A Minibinder for a MarR Family Transcriptional Regulator: Learning from Substitutions

The target is a DNA-binding MarR family transcriptional regulator from the Terrabacteria group, and the sequence shown may be one domain of it.

Target sequence: MLVSEAVYALGQRGVPATVNAIAHEIGIDQSGASRLIKSATAAGYVVMAASAADGRLREASLTLAGRTMLDQAHRWQEEIFDQLTTGWSEKKRRDFQQAMTDLMDRSYAMEA

Starting binder, a 68-residue minibinder and the first baseline: VDEALLRVFALMFSEGLDIEEAVRRVRERGERVDPVRLLFYLAGIAARRYNPSAYTQAAKLYREYRRR

This is the structural model for those sequences.
């Protein structure tokens, strides 16, 4: 699942999901990323192929099964958030989500 | 992956426990539940609606936090 999340996130930012990019996205070494990618590929969630933009690069993409599994995981995680914020208004939840996004973006940019 | 945190979530889902009771149950089994890991997990979930990398960023930040 974590590899599938990384492939999704890299794709949303237009970054090729190479082994190195996935390792960096997850925060593990490349050998660990390769092992996780092999597992996701064997499960049918991910496929590695030559990049259409640069044939020298191998990049991962989500299969239909991988995207379906990821969508289900996201729904489950939103339910956890909703349970932990029971009693909050929808406005309060939205404001918190936006504020947390801003803080995390600022924090992550400091390492660039 | 934090196995203790995953067990907390499983108890909440399968047995309908609130988070405080689920954490207590897991801790009674001798497992350590790290509230900092929970905060990073929740931050990633909260921010992911607007930043698709937020979940993986939170996991990475937690890893770096632990390495210090």

The structures here are computed models, and each verdict on binding comes from scoring those models, not from an experiment.

The first mutant carries one substitution in helix 2 of the binder, Ile19 to Leu. It is predicted to destabilize the complex, so the baseline stays as it is. In the baseline, Ile19 packs against Leu84 of the target. The mutant's model does not settle into a dependable pose, so its new contacts cannot be read. Leucine and isoleucine are equally greasy and alike in size, so a plausible inference is that the difference in branching matters in this setting.

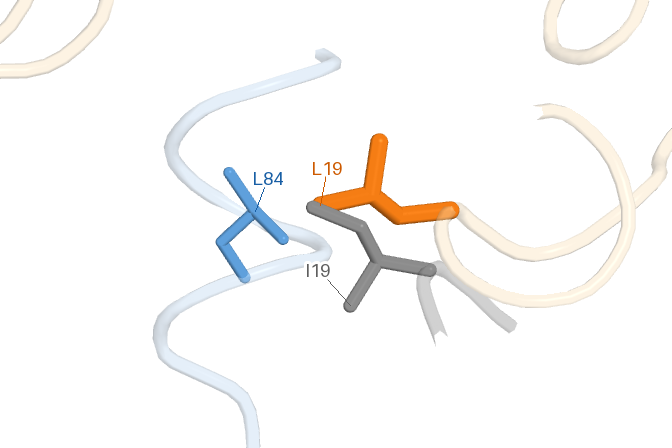
Close-up of Ile19 to Leu on the binder, with the old side chain in gray, the new one in orange and target residue Leu84 in blue. Here and below, any dashes link polar atoms that lie close in one sampled model; a bond that most other predictions lack is treated as absent in the text.

The next mutant keeps Ile19 to Leu and adds Phe9 to Tyr in helix 1. Predicted affinity falls, and the baseline is unchanged. Phe9 packs on Trp76 and Ile80 of the target, a largely greasy pair, while Ile19 covers Leu84. Again there is no trustworthy pose to show what Tyr9 does. Tyrosine adds a polar hydroxyl to the ring, which perhaps finds no partner here, but Leu19 is present too and was unfavorable alone, so Tyr9 cannot be blamed.

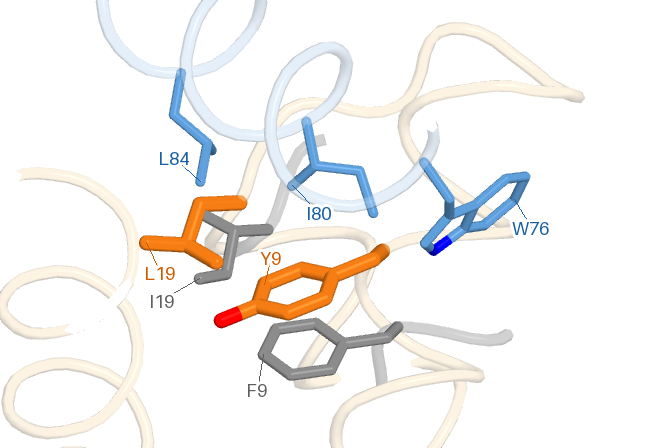
Close-up of Phe9 to Tyr and Ile19 to Leu on the binder, with target residues Trp76, Ile80 and Leu84.

Phe13 to His in helix 1 and Arg48 to Asp in helix 3 come together in the next mutant, which is predicted to destabilize the complex. The baseline holds. Phe13 packs on Trp76, Glu79 and Ile80 of the target. Arg48 lies against His74, hydrogen-bonds to Gln77 and forms a salt bridge with Glu78. The mutant's pose is too uncertain to interpret, but Asp48 would bring a negative charge towards Glu78 where a positive one had been, and the likely result is repulsion in place of attraction. How much His13 contributes is unknown.

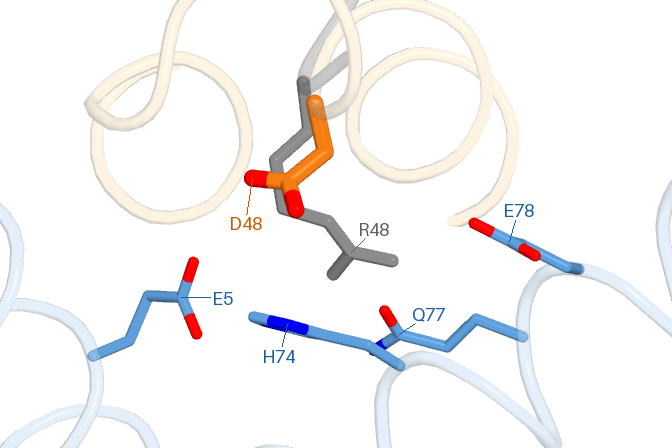
Close-up of Arg48 to Asp on the binder, with target residues Glu5, His74, Gln77 and Glu78.

Phe13 changes again in the next mutant, this time to Val, alongside Leu42 to Tyr in helix 3. The complex is predicted to be less stable, and the baseline remains. Phe13 makes the contacts just described, and Leu42 packs on Leu84 of the target. No reliable pose emerges. Valine is much smaller than phenylalanine, so it probably covers less of the surface around Trp76 and Ile80. Tyr42 may add to the trouble, and the pair does not tell us which matters more.

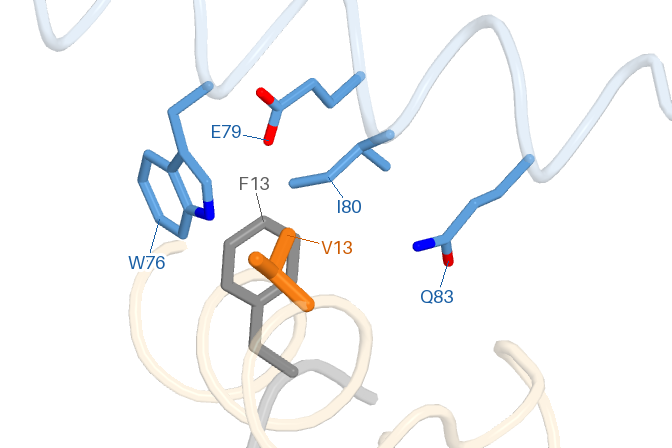
Close-up of Phe13 to Val on the binder, with target residues Trp76, Glu79, Ile80 and Gln83.

Ile19 to Leu now returns, paired with Ala54 to Gly in helix 4. This mutant is predicted to stabilize the complex by a large margin and becomes the new baseline. Leu19 packs on Leu84 of the target, as Ile19 did, and position 54 makes only slight contact with Met104 before and after. Elsewhere, Met12 gains packing on Gln83, and Leu42 and Ile45 gain packing on Phe81. Ala46 gives up Phe81, Ala47 gives up Thr101 and Tyr55 gives up Leu2. Since Leu19 alone was unfavorable, Gly54 makes the difference in this pairing, though it has not been tried without Leu19. Its own contacts do not explain so large an effect. Perhaps the loss of a methyl group gives the helix a little more room.

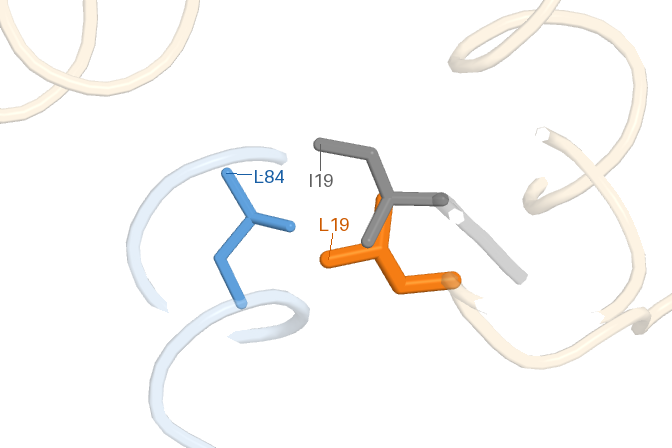
Close-up of Ile19 to Leu on the binder, with target residue Leu84.

With that baseline, the next mutant combines Ile45 to Tyr in helix 3 with Gln57 to Arg in helix 4. Predicted affinity falls steeply, and the baseline is kept. Ile45 packs on Gln77 and Phe81 of the target. Gln57 packs on Met104 and Tyr108 and hydrogen-bonds to Ser107 and Glu111. The mutant has no well-defined pose. Both new side chains are larger than the ones they replace, and they may simply not fit in places already in close contact.

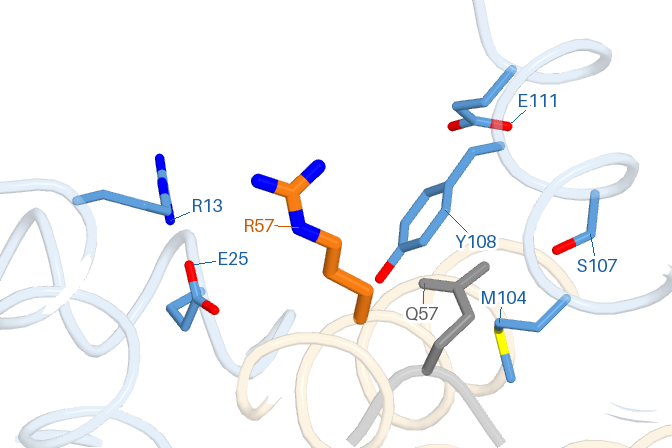
Close-up of Gln57 to Arg on the binder, with target residues Arg13, Glu25, Met104, Ser107, Tyr108 and Glu111.

Leu19 to Ser in helix 2 and Ala59 to Leu in helix 4 make up the next mutant. It is predicted to destabilize the complex strongly, so nothing is carried forward. Leu59 does gain packing on Leu2 of the target, where Ala59 made only glancing contact. Ser19, however, loses the packing on Leu84 and finds no lasting replacement. Helix 1 shifts its contacts as well: Leu6 and Phe13 no longer pack on Trp76. A small polar serine is a poor substitute for leucine against a greasy neighbor, which may account for part of the loss.

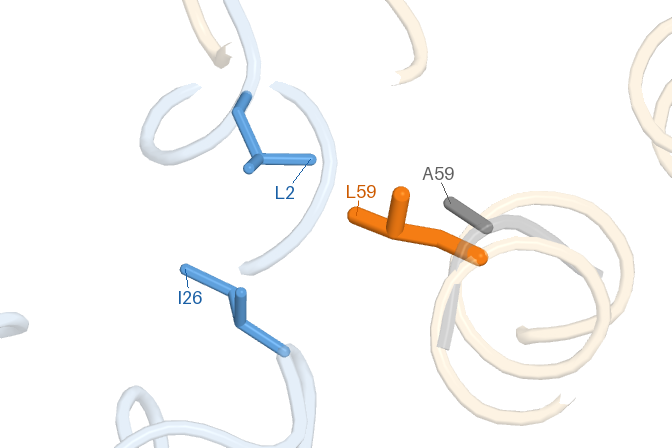
Close-up of Ala59 to Leu on the binder, with target residues Leu2 and Ile26.

Val1 to Phe, in the loop at the start of the binder, is joined by Ala43 to Trp in helix 3. This mutant is predicted to bind less well than the baseline, which stays in place. Position 1 has no lasting target contact either way. Trp43 actually reaches more of the target than Ala43 did: it packs on Met100, Leu103 and Met104, and its side chain hydrogen-bonds to the backbone of Met100. Meanwhile Met12 loses Gln83, Leu19 loses Leu84 and Leu42 loses Phe81. One reading is that the bulky tryptophan wins local contact while disturbing the packing of its neighbors.

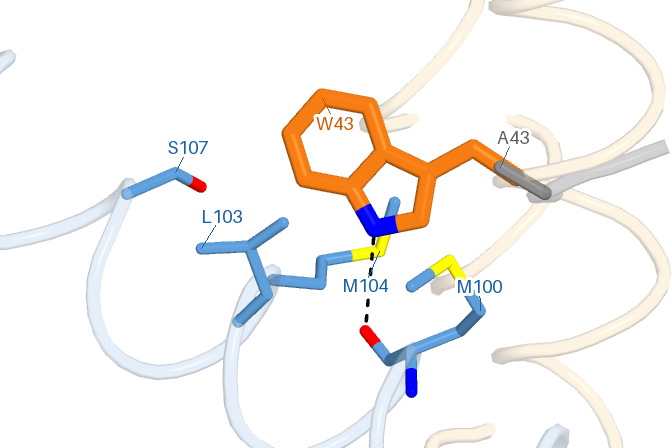
Close-up of Ala43 to Trp on the binder, with target residues Met100, Leu103, Met104 and Ser107.

Glu64 to Leu, near the end of helix 4, is the single substitution in the next mutant. Predicted affinity hardly moves, and the baseline is retained. Neither Glu64 nor Leu64 holds a steady contact with the target, which fits the flat result. Two contacts do disappear elsewhere, Met12 on Gln83 and the hydrogen bond from the Arg63 side chain to the backbone of Ile26, without a clear effect.

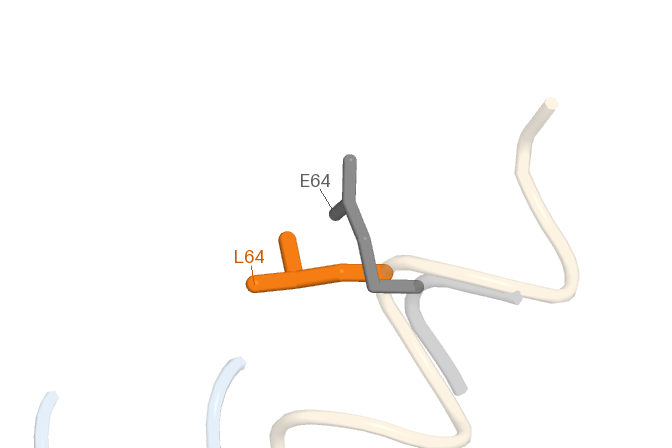
Close-up of Glu64 to Leu on the binder, with no target residue close enough to be drawn.

Next come Arg49 to Asp in helix 3 and Asn51 to Asp in the loop that follows it. The complex is predicted to become far less stable, and the baseline stands. Arg49 packs on Gln97 of the target, and Asn51 hydrogen-bonds to Asp105. The mutant's pose cannot be trusted in detail. Still, Asp51 would place a negative charge near the negative Asp105, so repulsion is a reasonable suspicion. The share due to Asp49 is not known.

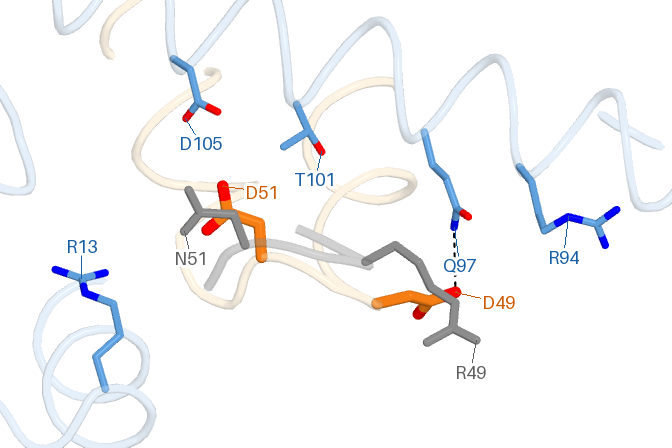
Close-up of Arg49 to Asp and Asn51 to Asp on the binder, with target residues Arg13, Arg94, Gln97, Thr101 and Asp105.

Phe9 to Tyr appears again, now with Tyr41 to Leu in helix 3. This mutant is predicted to stabilize the complex and is the new baseline. Phe9 packs on Trp76 and Ile80 of the target. Tyr9 keeps those contacts, adds packing on Ala73 and Gln77, and its side chain hydrogen-bonds to Gln77 and to the backbone of Ala73. Tyr41 only grazed the target, and Leu41 does not hold on to it at all. Leu5 also gains packing on Trp76 and Ile80, while Leu6 and Phe13 lose Trp76. The hydroxyl of Tyr9 probably helps by finding polar partners beside a greasy patch, but Leu41 arrives with it, so the credit stays shared.

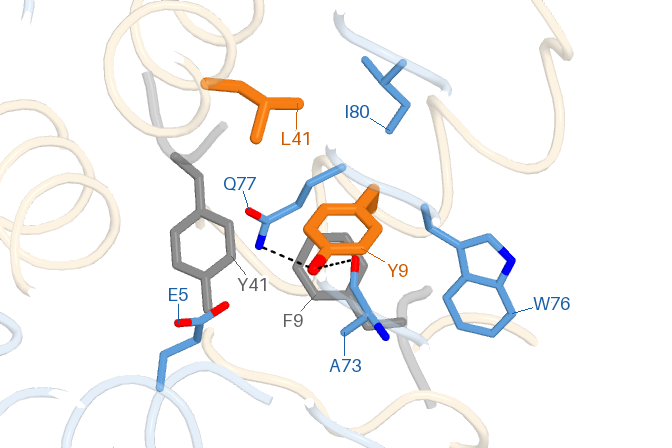
Close-up of Phe9 to Tyr and Tyr41 to Leu, with the old binder laid onto the new pose and target residues Glu5, Ala73, Trp76, Gln77 and Ile80.

Tyr9 to Trp is then tried with Leu38 to Ile in helix 3. Predicted affinity falls, and the baseline is not replaced. Trp9 still packs on Ala73, Trp76, Gln77 and Ile80 of the target and adds Met1, but the hydrogen bonds made by Tyr9 are gone. Leu5 loses its packing on Trp76 and Ile80, and Leu17 loses a backbone hydrogen bond with Met1. New polar contacts, from Arg48 to Glu5 and from Tyr55 to Gln77, do not seem to make up for this. Greater bulk without those hydrogen bonds may be a bad exchange, although Ile38 could also play a part.

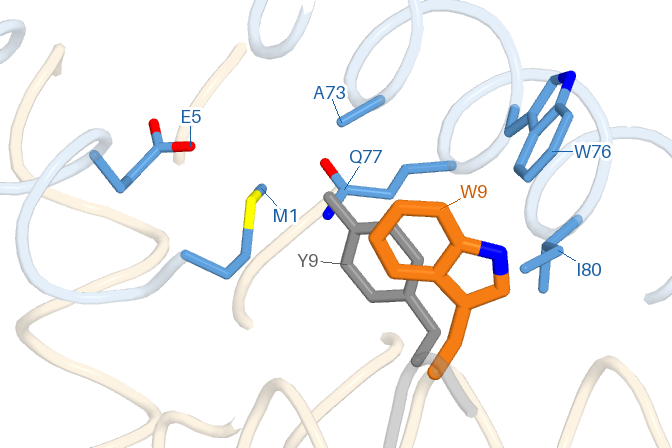
Close-up of Tyr9 to Trp on the binder, with target residues Met1, Glu5, Ala73, Trp76, Gln77 and Ile80.

Arg49 to Glu and Gln57 to Arg are combined in the next mutant, which is predicted to destabilize the complex severely. The baseline is unchanged. Arg49 packs on Gln97 of the target, and Gln57 on Met104 and Tyr108. No firm pose is available for the replacements. Arg57 is longer than Gln57 and carries a charge, so it may be hard to seat beside Met104, but Glu49 changes the charge nearby and cannot be excluded as a cause.

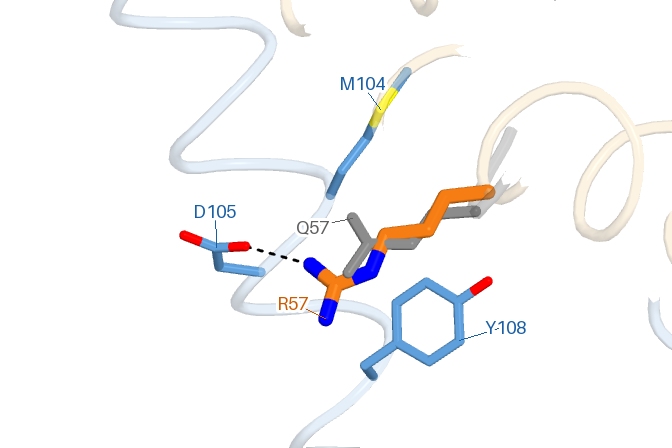
Close-up of Gln57 to Arg on the binder, with target residues Met104, Asp105 and Tyr108.

Leu19 to Lys in helix 2 is paired with Ser53 to Asp in helix 4. Predicted affinity drops sharply, and the baseline stays. In the current baseline Leu19 packs on Met69 and Trp76 of the target, whereas Lys19 only brushes Trp76. Ser53 hydrogen-bonds to Arg13 and Glu25. Asp53 gains a salt bridge with Arg13 but sits close to Glu25, a like charge. Leu5 loses its packing on Trp76 and Ile80, and Tyr9 its hydrogen bond to the backbone of Ala73. The likeliest weakness is a charged lysine where a greasy side chain had been packing.

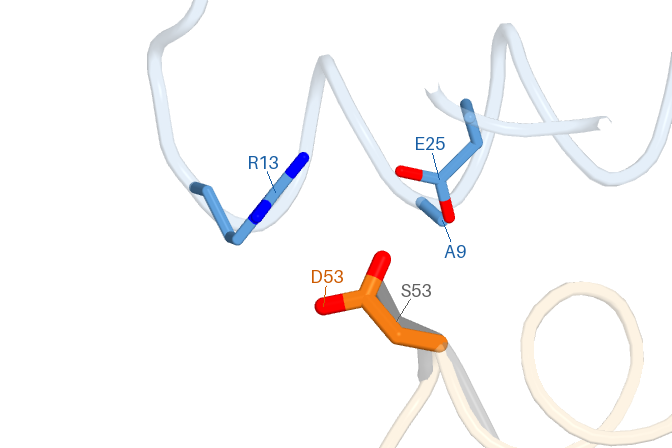
Close-up of Ser53 to Asp on the binder, with target residues Ala9, Arg13 and Glu25.

Tyr9 to Phe, a return to the starting residue, is tested with Ile45 to Phe in helix 3. The complex is predicted to be much less stable, so the baseline is kept. Tyr9 offers the packing and hydrogen bonds described above, and Ile45 packs on Gln77, Ile80 and Phe81 of the target. The pose is again unreliable. Phenylalanine has no hydroxyl, so it cannot replace Tyr9's hydrogen bonds, yet the bulkier Phe45 may be just as costly.

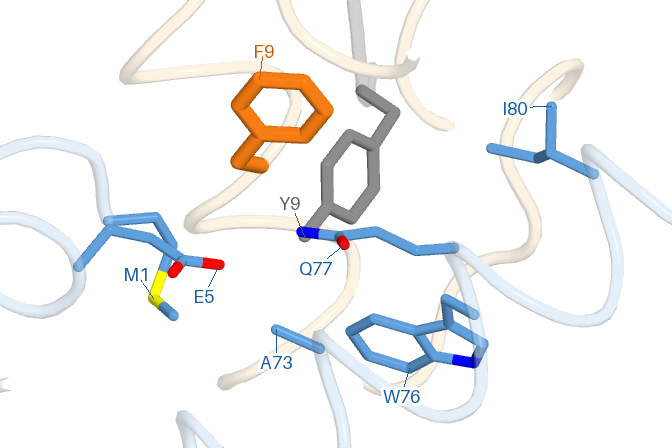
Close-up of Tyr9 to Phe, with the mutant laid onto the earlier design's pose and target residues Met1, Glu5, Ala73, Trp76, Gln77 and Ile80.

Asp2 to Asn, in the loop before helix 1, is a lone substitution. Predicted affinity rises, and this mutant becomes the baseline. The hydrogen bond from position 2 to Gln83 of the target is made by the binder's backbone, so it survives the change of side chain. The one new contact is Leu5 packing on Glu79. Asparagine removes a negative charge on a side of the target that carries Glu79, and that may ease repulsion.

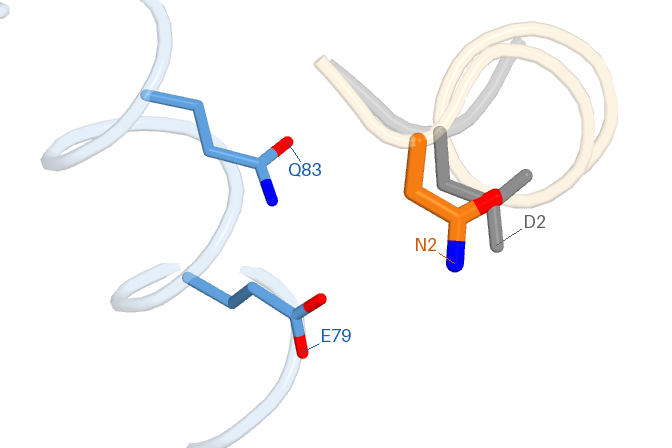
Close-up of Asp2 to Asn on the binder, with target residues Glu79 and Gln83.

Gln57 to Met, in helix 4, is also made alone. It is predicted to destabilize the complex strongly, and the baseline remains. Met57 still packs on Met104 and Tyr108 of the target, but it loses Ser107 and the hydrogen bonds to Ser107 and Glu111. Asn2 and Leu5 lose contacts at the far side of the interface too. Methionine is similar in length to glutamine but cannot replace its hydrogen bonds, which probably explains much of the fall.

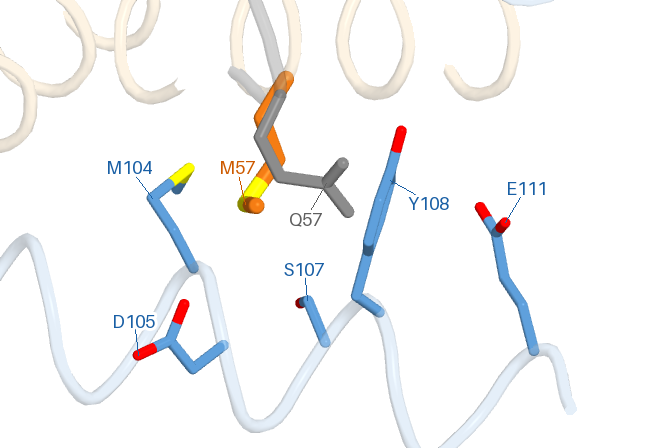
Close-up of Gln57 to Met on the binder, with target residues Met104, Ser107, Tyr108, Asp105 and Glu111.

The best design overall is therefore the Asp2 to Asn mutant, which also carries Tyr9, Leu19, Leu41 and Gly54. It is predicted to bind far better than the starting design.

Best design: VNEALLRVYALMFSEGLDLEEAVRRVRERGERVDPVRLLFLLAGIAARRYNPSGYTQAAKLYREYRRR

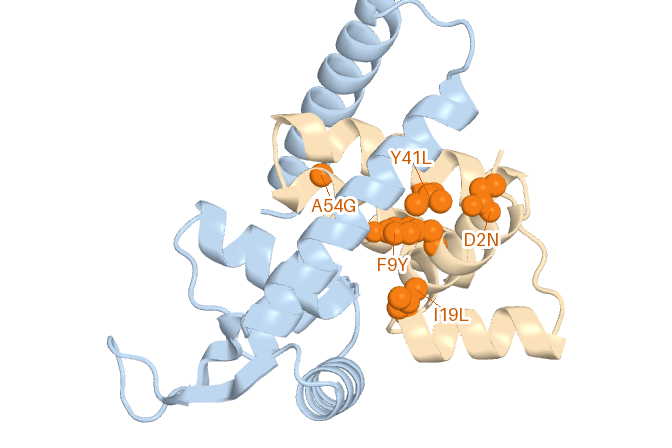
The whole final complex, with the target in pale blue, the binder in pale orange and the side chains that differ from the start as orange spheres.

What does this target want from a binder? Around Trp76, Gln77 and Ile80, the predictions favor an aromatic side chain that can also hydrogen-bond: Tyr9 does best, though every substitution there in the improved designs was paired with another. Nearby, they favor leucine at position 19, provided Gly54 is present, and disfavor serine or lysine. Ile45 suits the patch by Phe81, where Tyr and Phe both came with large predicted losses, in pairs.

The clearest polar lesson is Gln57, which meets Ser107 and Glu111: Met alone is strongly disfavored, and Arg fared badly in each pairing. Charge should complement the target. Arg48 faces Glu78 and Lys60 faces Glu111, while new acids at positions 48, 49, 51 and 53 all appeared in mutants with lower predicted affinity. Ala43 seems better left small. Position 64 tolerates change, and Asn is preferred to Asp at position 2. In short, the predictions favor greasy packing around Trp76 and Phe81, neutral hydrogen-bonding side chains near Ser107 and Asp105, and no added bulk or negative charge where the fit is already close.